The target is the bacterial ATP-dependent Clp protease adapter protein ClpS.

Target sequence: MPKGKPRAKPEGDVEVVTEKGTRTEKPRLWRVILHNDDYTTMEFVIEVLTSVFNKTAAEATDLMWQVHRRGACVAGVYTHEVAETKIGRVEAMAREAEFPFLATMERDE

Starting nanobody, numbered sequentially along the chain as shown: EVQLVESGGGLVQTGDSLRLSCAASGSDGEIKAEAWFRQAPGKQRELVARVFKEDRTFYADFAKVRFTISRDTAKQTVYLQMSSLRPEDTAVYYCAVAYKHRMYWGQGTQVTVSS

Predicted complex (target, then binder):
């Protein structure tokens, strides 16, 4: 009989990590960008950053001020599929709260 | 594929007005937002203005009084009306749209404001 399976690992969204010295064949990464508007509340932006992008309260507050001050922030860097999924979650949250909050993605170069 | 073509840039004097236009093509669905960005030499690209559905708008602080973003949905064209131009407004101005989760960019149009 095979040995018992490892204990369960914590589950959650996964940021892509690249092992040092790996081949250049790794998938290219995408930045998810959150965009400011005059209608979405600061509290909602913080909730998005903590719940979708797994930021701490301190990190989310700093990023929220970047959105307010600079018009946008980078919420995280992911593979294409993960970035699309996170944008979809943001869109669902914004739709439910009736905010025009916008998330997009672009190549991380 | 979405393509964006900016026009209307050029050399003007301090105090002049200028209207930039951006024609979009290749979208067969809803564009979520249209925007203008600018990039001056040696500086980071910065948002100037954005328009969302139902003509909700956002303006950077430097643009709130002097610039107006608008769109003509039938022509798939977005505009930036710039008034009271200053030398600090000298930059390449880029049109951008958010379509199917991605931001698409034009090639940019140069605006130069002389004293």
């Amino acid at each position: 009989m095979p040995k018992g399976k490892p204990r369960a690992k914590p589950e959650g969204d996964v940021e892509v990590v690249t092992e040092k010295g790996t081949r250049t064949e790794k998938p290219r990464l995408w930045r998810v960008i959150l965009h400011n508007d005059d209608y979405t509340t600061m509290e909602f932006v913080i909730e998005v950053l903590t719940s979708v992008f797994n930021k701490t309260a301190a990190e989310a507050t700093d990023l929220m001020w970047q959105v307010h001050r600079r018009g946008a922030c980078v919420a995280g860097v992911y593979t294409h599929e993960v970035a699309e999924t996170k944008i979809g979650r943001v869109e669902a949250m914004a739709r439910e709260a009736e905010f025009p909050f916008l998330a997009t993605m672009e190549r991380d170069e | 594929e979405v393509q964006l073509v900016e026009s209307g840039g050029g050399l003007v004097q301090t105090g002049d007005s200028l209207r930039l236009s951006c024609a979009a093509s290749g979208s067969d669905g809803e564009i979520k937002a249209e925007a203008w960005f600018r990039q001056a030499p040696g500086k980071q690209r910065e948002l100037v203005a954005r328009v969302f559905k139902e003509d909700r708008t956002f303006y950077a602080d430097f643009a709130k009084v002097r610039f107006t973003i608008s769109r003509d949905t039938a022509k798939q064209t977005v505009y930036l009306q710039m008034s009271s131009l200053r030398p600090e407004d000298t930059a390449v101005y880029y049109c951008a749209v958010a379509y199917k989760h991605r931001m698409y960019w034009g090639q940019g149009t140069q605006v130069t404001v002389s004293s």

All structures and binding changes described here are computational predictions, not experimental observations.

## Candidate 1: R50S

By the model's reckoning, the R50S variant is a weaker binder than the starting design. R50, in the binder's CDR2, hydrogen-bonds to and packs against H35 on a target strand. Serine is probably too short to do either, although the variant cannot be placed reliably enough to show its contacts. R50 is kept.

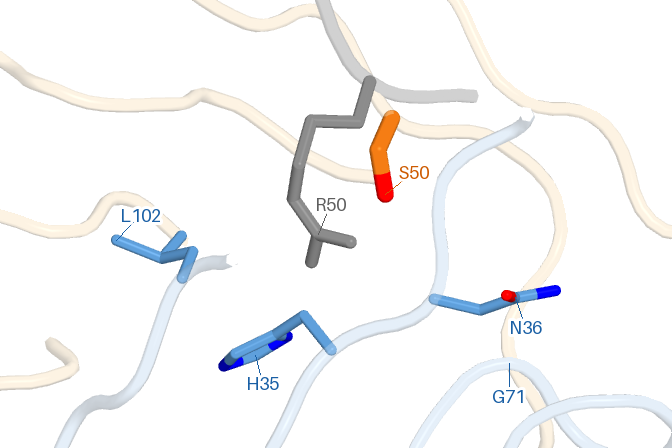
R50S near target H35, N36, G71 and L102, with the old side chain gray, the new one orange and target residues blue. The close-ups each come from a single predicted structure, whose polar contacts are dashed; the text counts only contacts that most of the models share.

## Candidate 2: T57M

Carrying T57M, the binder forms a predicted interaction with the target about as strong as that of the starting design. T57 in CDR2 only grazes target loop residues D38 and Y39, and methionine finds no consistent partner. Added hydrophobic bulk appears to offer little at this peripheral site, and the mutation is not adopted.

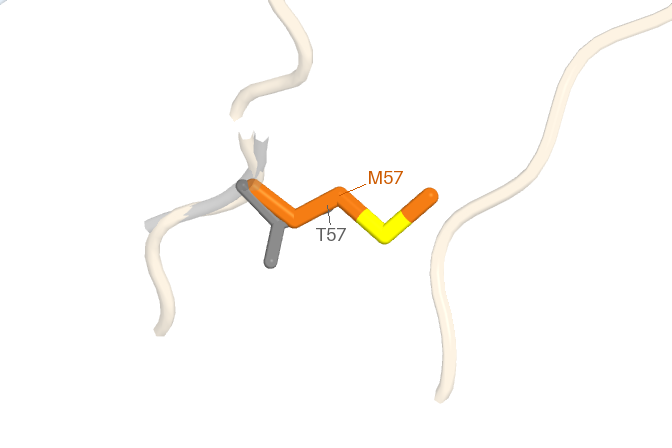
T57M, with the old binder laid onto the new pose and no target residue close enough to draw.

## Candidate 3: A98V

The A98V variant is built from the starting design and is predicted to be the stronger binder. A98 in CDR3 packs against target L102. Valine keeps that contact and also reaches target T104, suggesting that its two extra methyl groups fill space that alanine leaves open. This variant becomes the best design so far.

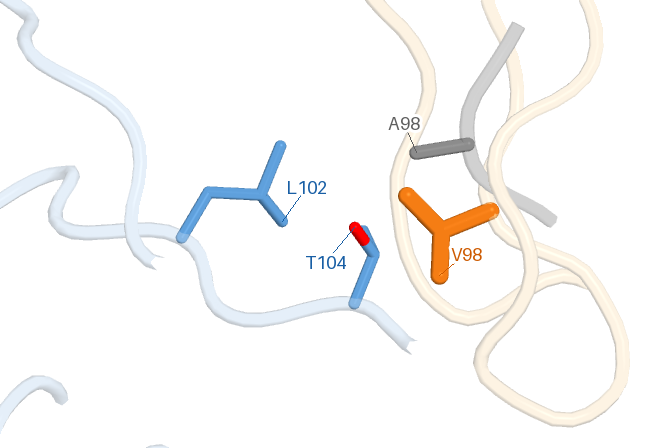
A98V beside target L102 and T104.

## Candidate 4: R50G and F52Y

R50G and F52Y together seem to diminish predicted affinity. In the A98V design, these CDR2 residues are only lightly engaged, R50 with target L102 and F52 with target P100. Glycine makes no lasting contact, whereas tyrosine packs against both P100 and L102. The pose shifts, and binder R102 loses its packing on target W30. The loss cannot be assigned to either mutation alone, and neither is kept.

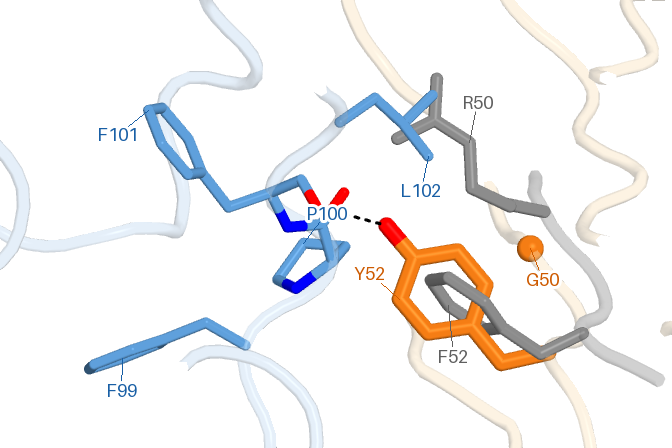
R50G and F52Y near target F99, P100, F101 and L102.

## Candidate 5: M103R

According to the model, the M103R variant is a much stronger binder than the best design so far. M103 in CDR3 merely brushes target H35. Arginine hydrogen-bonds to H35 and packs against both it and target L102, so its polar tip and long aliphatic stem appear to suit this mixed surface.

The pose also shifts. Binder L47, R56 and F58 gain packing on target P100, R95 and Y39, respectively, while binder R102 loses its packing on target W30. These wider changes may supply part of the gain. The design with A98V and M103R is now the best so far.

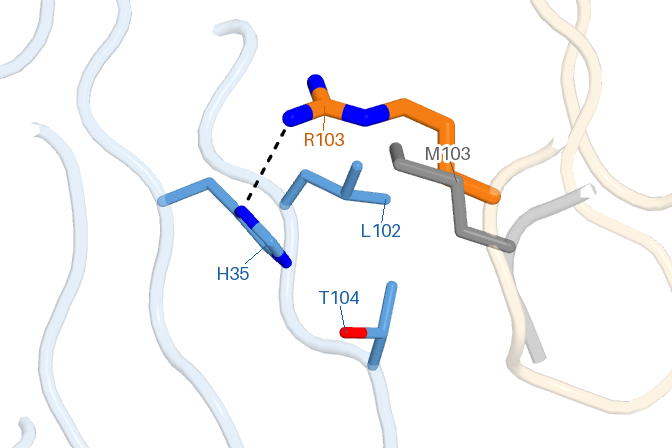
M103R beside target H35, L102 and T104.

## Candidate 6: F58I and H101K

With F58I and H101K, the modelled interaction is far weaker than that of the best design so far. F58 in CDR2 packs against target Y39 and P100. H101 in CDR3 hydrogen-bonds to target E84, packs against E84, I87 and M105, and forms a backbone-to-backbone hydrogen bond with M105.

The variant binds in a different pose, with I58 skimming target R70, G71 and A72, and K101 lying against target Y39. Replacing both rings may remove two supports of the original orientation, but their contributions are not separated. Both mutations are discarded.

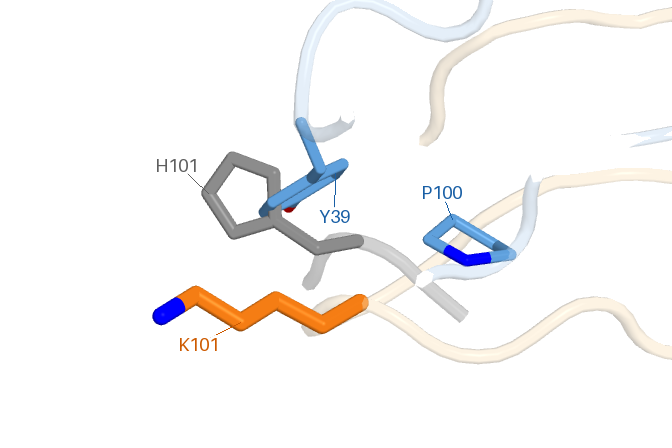
H101K with target Y39 and P100, the old binder laid onto the new pose.

## Candidate 7: V98T and R103F

The variant with V98T and R103F, both in CDR3, derives from the best design so far and is computed to be much the weaker binder. Threonine puts a hydroxyl where valine packs against target L102, and phenylalanine cannot reproduce arginine's hydrogen bond to target H35. Either could be costly, but no dependable pose emerges to clarify the cause. V98 and R103 are retained.

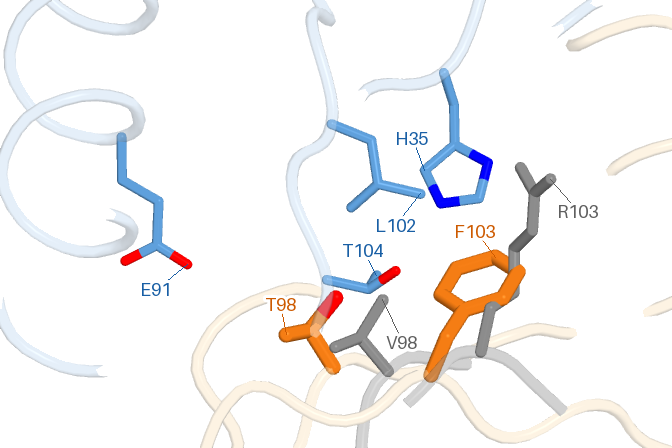
V98T and R103F near target H35, E91, L102 and T104.

## Candidate 8: R56T

R56T appears to lower affinity in the model. R56 in CDR2 packs against R95 on a target helix and hydrogen-bonds to the backbone of target F99. Threonine has no persistent contact, presumably because it is too short to span the gap. Arginine's reach seems useful even beside another arginine, and R56 stays.

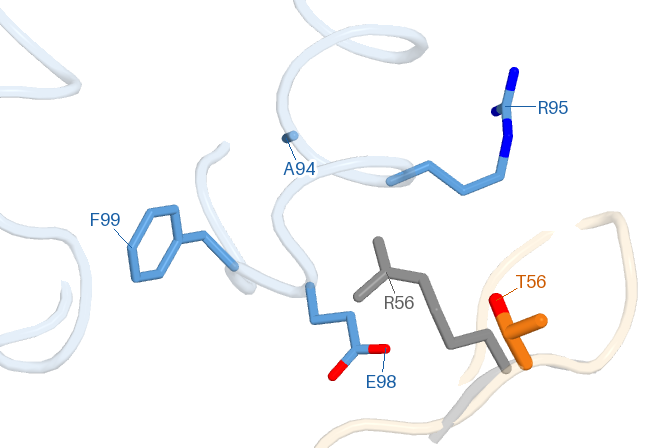
R56T near target A94, R95, E98 and F99.

## Candidate 9: E54N

By the model's estimate, the E54N variant is about as good a binder as the best design so far. E54 in CDR2 has only marginal contact with target R95, and asparagine has no stable contact.

The pose shifts, giving binder F52 packing on target D37 and L102 and moving binder R56 from target R95 to Y39. Binder L47 loses its packing on target P100, and binder R50 loses its hydrogen bond to the P100 backbone. These exchanges may roughly cancel. E54N is not carried forward.

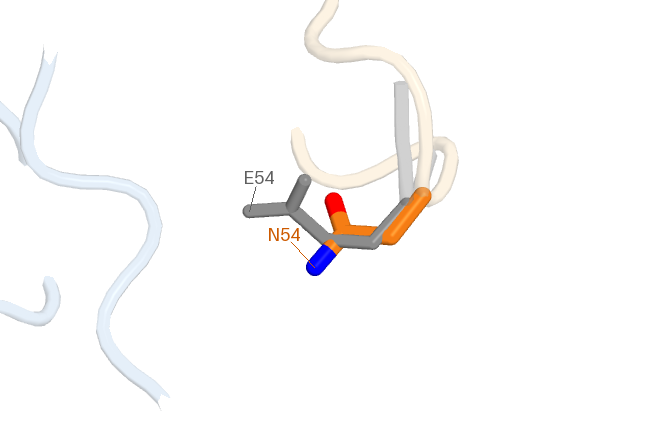
E54N, with the old binder laid onto the new pose and no target residue within drawing range.

## Candidate 10: H101K and R102I

Carrying H101K and R102I in CDR3, the binder is expected to interact far more weakly than the best design so far. H101 engages target E84, I87 and M105, whereas R102 only skirts target T104, M105 and E106. The variant has no reliable pose. Lysine at 101 is shared with candidate 6, which raises the suspicion that a long, charged side chain fits poorly there, but neither candidate tests it alone. The pair is rejected.

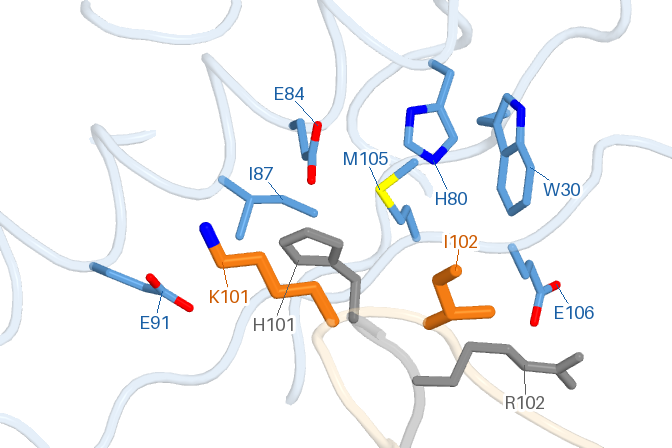
H101K and R102I near target W30, H80, E84, I87, E91, M105 and E106.

## Candidate 11: V98Q

Built from the best design so far, the V98Q variant is predicted to be the weaker binder by a wide margin. Valine's packing against target L102 gives way to a hydrogen bond from glutamine to the backbone of target A103. That bond evidently does not make up for placing a longer, polar side chain at a site suited to compact hydrophobic packing. V98 is kept.

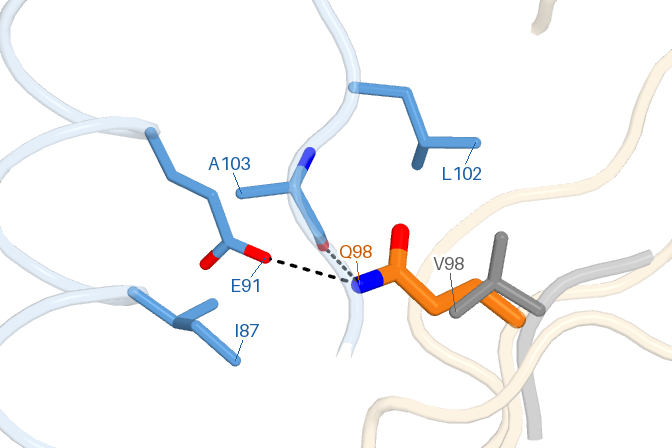
V98Q near target I87, E91, L102 and A103.

## Candidate 12: F52M and R56K

F52M and R56K, both in CDR2, seem to reduce computed affinity. F52 packs against target P100, while methionine only brushes target F99 and P100. Lysine preserves the packing of R56 on target R95 but not its hydrogen bond to the F99 backbone. Each mutation loosens a contact with the same target loop, so either or both may be responsible. Neither is adopted.

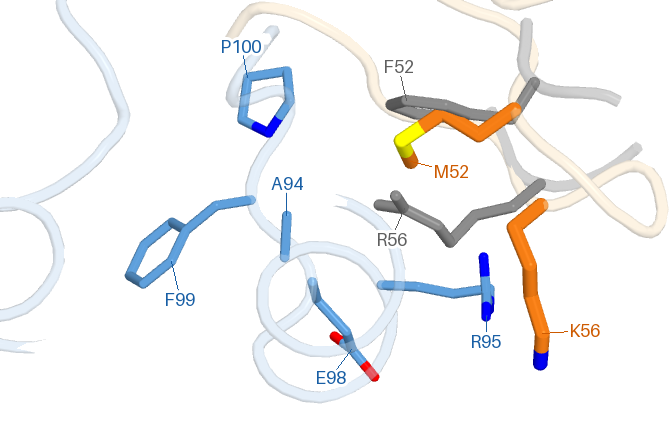
F52M and R56K near target A94, R95, E98, F99 and P100.

## Candidate 13: V98I

In the model, the V98I variant is a much weaker binder than the best design so far. Isoleucine still packs against target L102, but contacts disappear elsewhere: binder F52 no longer packs on target P100, and binder R56 and H101 lose their hydrogen bonds to the target's F99 backbone and E84, respectively. One extra methylene may overfill the site and disturb the wider fit. Valine, which outperforms both alanine and isoleucine, remains in place.

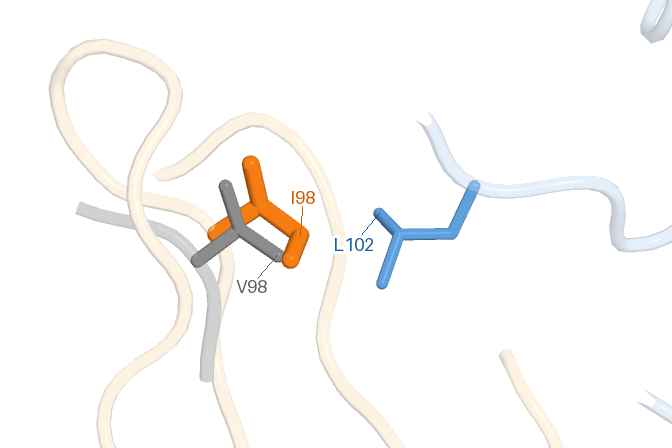
V98I beside target L102.

## Candidate 14: R102K and R103P

With R102K and R103P in CDR3, the binder's predicted interaction is weaker than that of the best design so far. Position 102 stays peripheral, with lysine just grazing target M105. Proline at 103 packs against target T104 but lacks arginine's hydrogen bond to H35 and its packing on H35 and L102. This larger change is the likelier cause, although it is not isolated. Both arginines are retained.

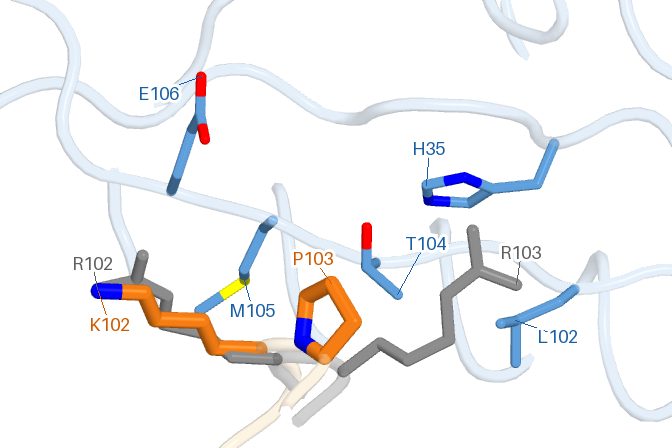
R102K and R103P near target H35, L102, T104, M105 and E106.

## Candidate 15: F52Y and H101N

The variant with F52Y and H101N is made from the best design so far and is modelled as the stronger binder. In CDR2, the packing of F52 on target P100 becomes a light contact of tyrosine with F99 and P100. In CDR3, asparagine gives up histidine's contacts with target E84 but keeps the packing on I87 and M105 and the backbone hydrogen bond with M105.

Elsewhere, binder K32 gains packing on target E91, and binder R56 loses its hydrogen bond to the target's F99 backbone. Like charges also approach each other, binder E46 near target D38 and binder R56 near target R95. These mixed changes do not clearly explain the gain, and neither mutation can take sole credit. Both join A98V and M103R in the best design so far.

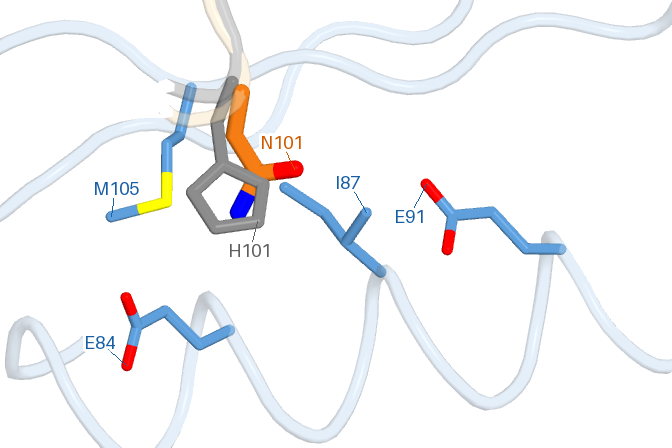
H101N near target E84, I87, E91 and M105.

## Candidate 16: R103Q

R103Q seems to diminish predicted affinity sharply. Arginine's hydrogen bond to target H35 and its packing on H35 and L102 are replaced by faint contacts with target L102 and T104. Glutamine can form hydrogen bonds, but it is shorter and uncharged, so polarity alone appears insufficient at this CDR3 position. R103 is kept.

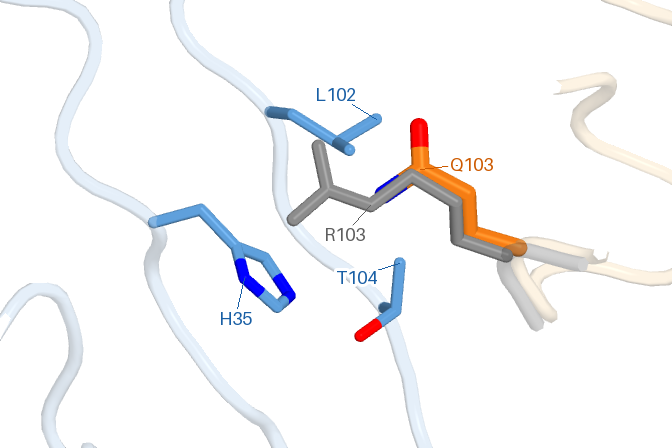
R103Q beside target H35, L102 and T104.

## Candidate 17: Y52A

By the model's reckoning, the Y52A variant is a far weaker binder than the best design so far. Y52 contacts target F99 and P100 only lightly, and alanine has no sustained contact. The pose shifts, and binder K32 loses its salt bridge and packing with target E91.

Binder framework residues find new partners: F37 packs on target D37, R45 forms a salt bridge with target D38, and L47 packs on target Y39. Binder E46 also moves away from D38, yet these changes do not compensate. The ring at 52 may help orient the binder more than its sparse contacts suggest, and Y52 stays.

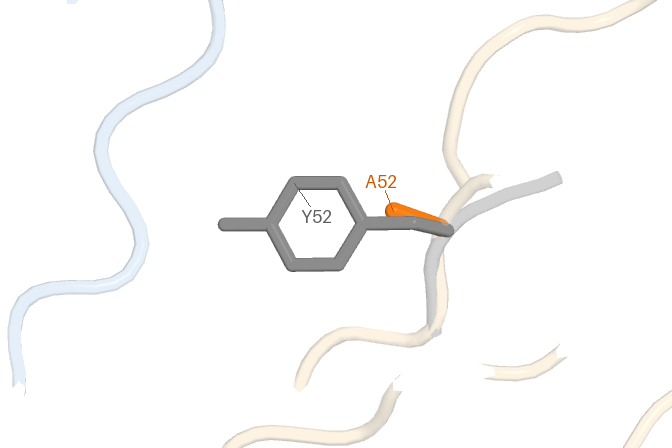
Y52A, with the old binder laid onto the new pose and no target residue near enough to draw.

## Candidate 18: K32N

Carrying K32N, the binder forms a computed interaction much weaker than that of the best design so far. K32 in CDR1 packs against E91 on a target helix and forms a salt bridge with it. Asparagine, shorter and neutral, packs against target T104 instead. Loss of the charge pair is the most plausible cause, and the mutation is discarded.

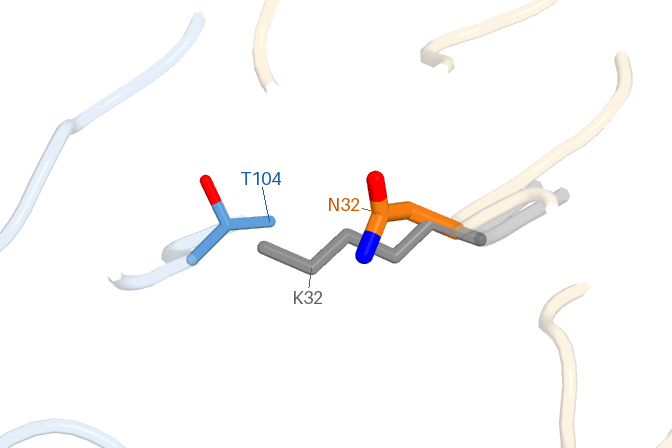
K32N with target T104, the old binder laid onto the new pose.

## Final design and target preferences

The best design overall is candidate 15, which carries F52Y, A98V, H101N and M103R. It has a confidently modelled interface and is predicted to bind far more strongly than the starting nanobody.

Final sequence: EVQLVESGGGLVQTGDSLRLSCAASGSDGEIKAEAWFRQAPGKQRELVARVYKEDRTFYADFAKVRFTISRDTAKQTVYLQMSSLRPEDTAVYYCAVVYKNRRYWGQGTQVTVSS

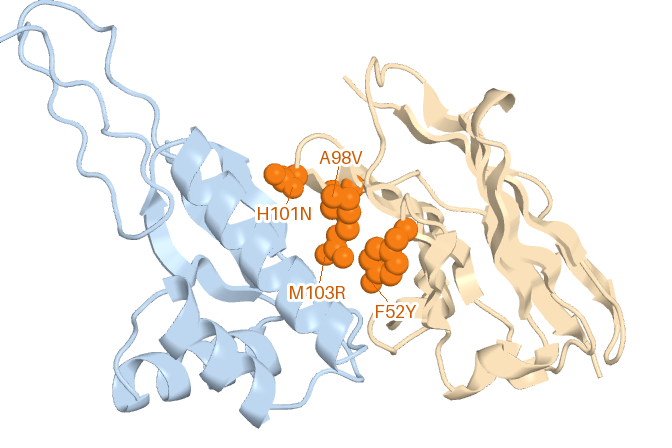
The whole final complex, with the target pale blue, the binder pale orange and side chains that differ from the start as orange spheres.

The predictions favor three features in the binder's CDR1 and CDR3: a long cationic side chain at 32 to pair with target E91, valine at 98 against target L102, and arginine at 103 to hydrogen-bond to target H35 while packing on H35 and L102. At binder position 101, asparagine or histidine packs against target I87 and M105 while the backbone bonds to M105. The hydrogen bond to target E84 appears dispensable.

In CDR2, the predictions favor an aromatic ring at 52 near target P100, arginine at 50 to reach the P100 backbone, and arginine at 56 against target R95. Binder F58 and framework residues L47, A60 and D61 complete the packing around target Y39 and P100, though none is tested alone. The mutations tried at binder positions 54 and 57 make little difference.

The predictions disfavor short replacements at binder positions 32, 50, 52 and 56, isoleucine or glutamine at 98, and giving up arginine at 103. Lysine at 101 is also suspect, although it appears only alongside other mutations.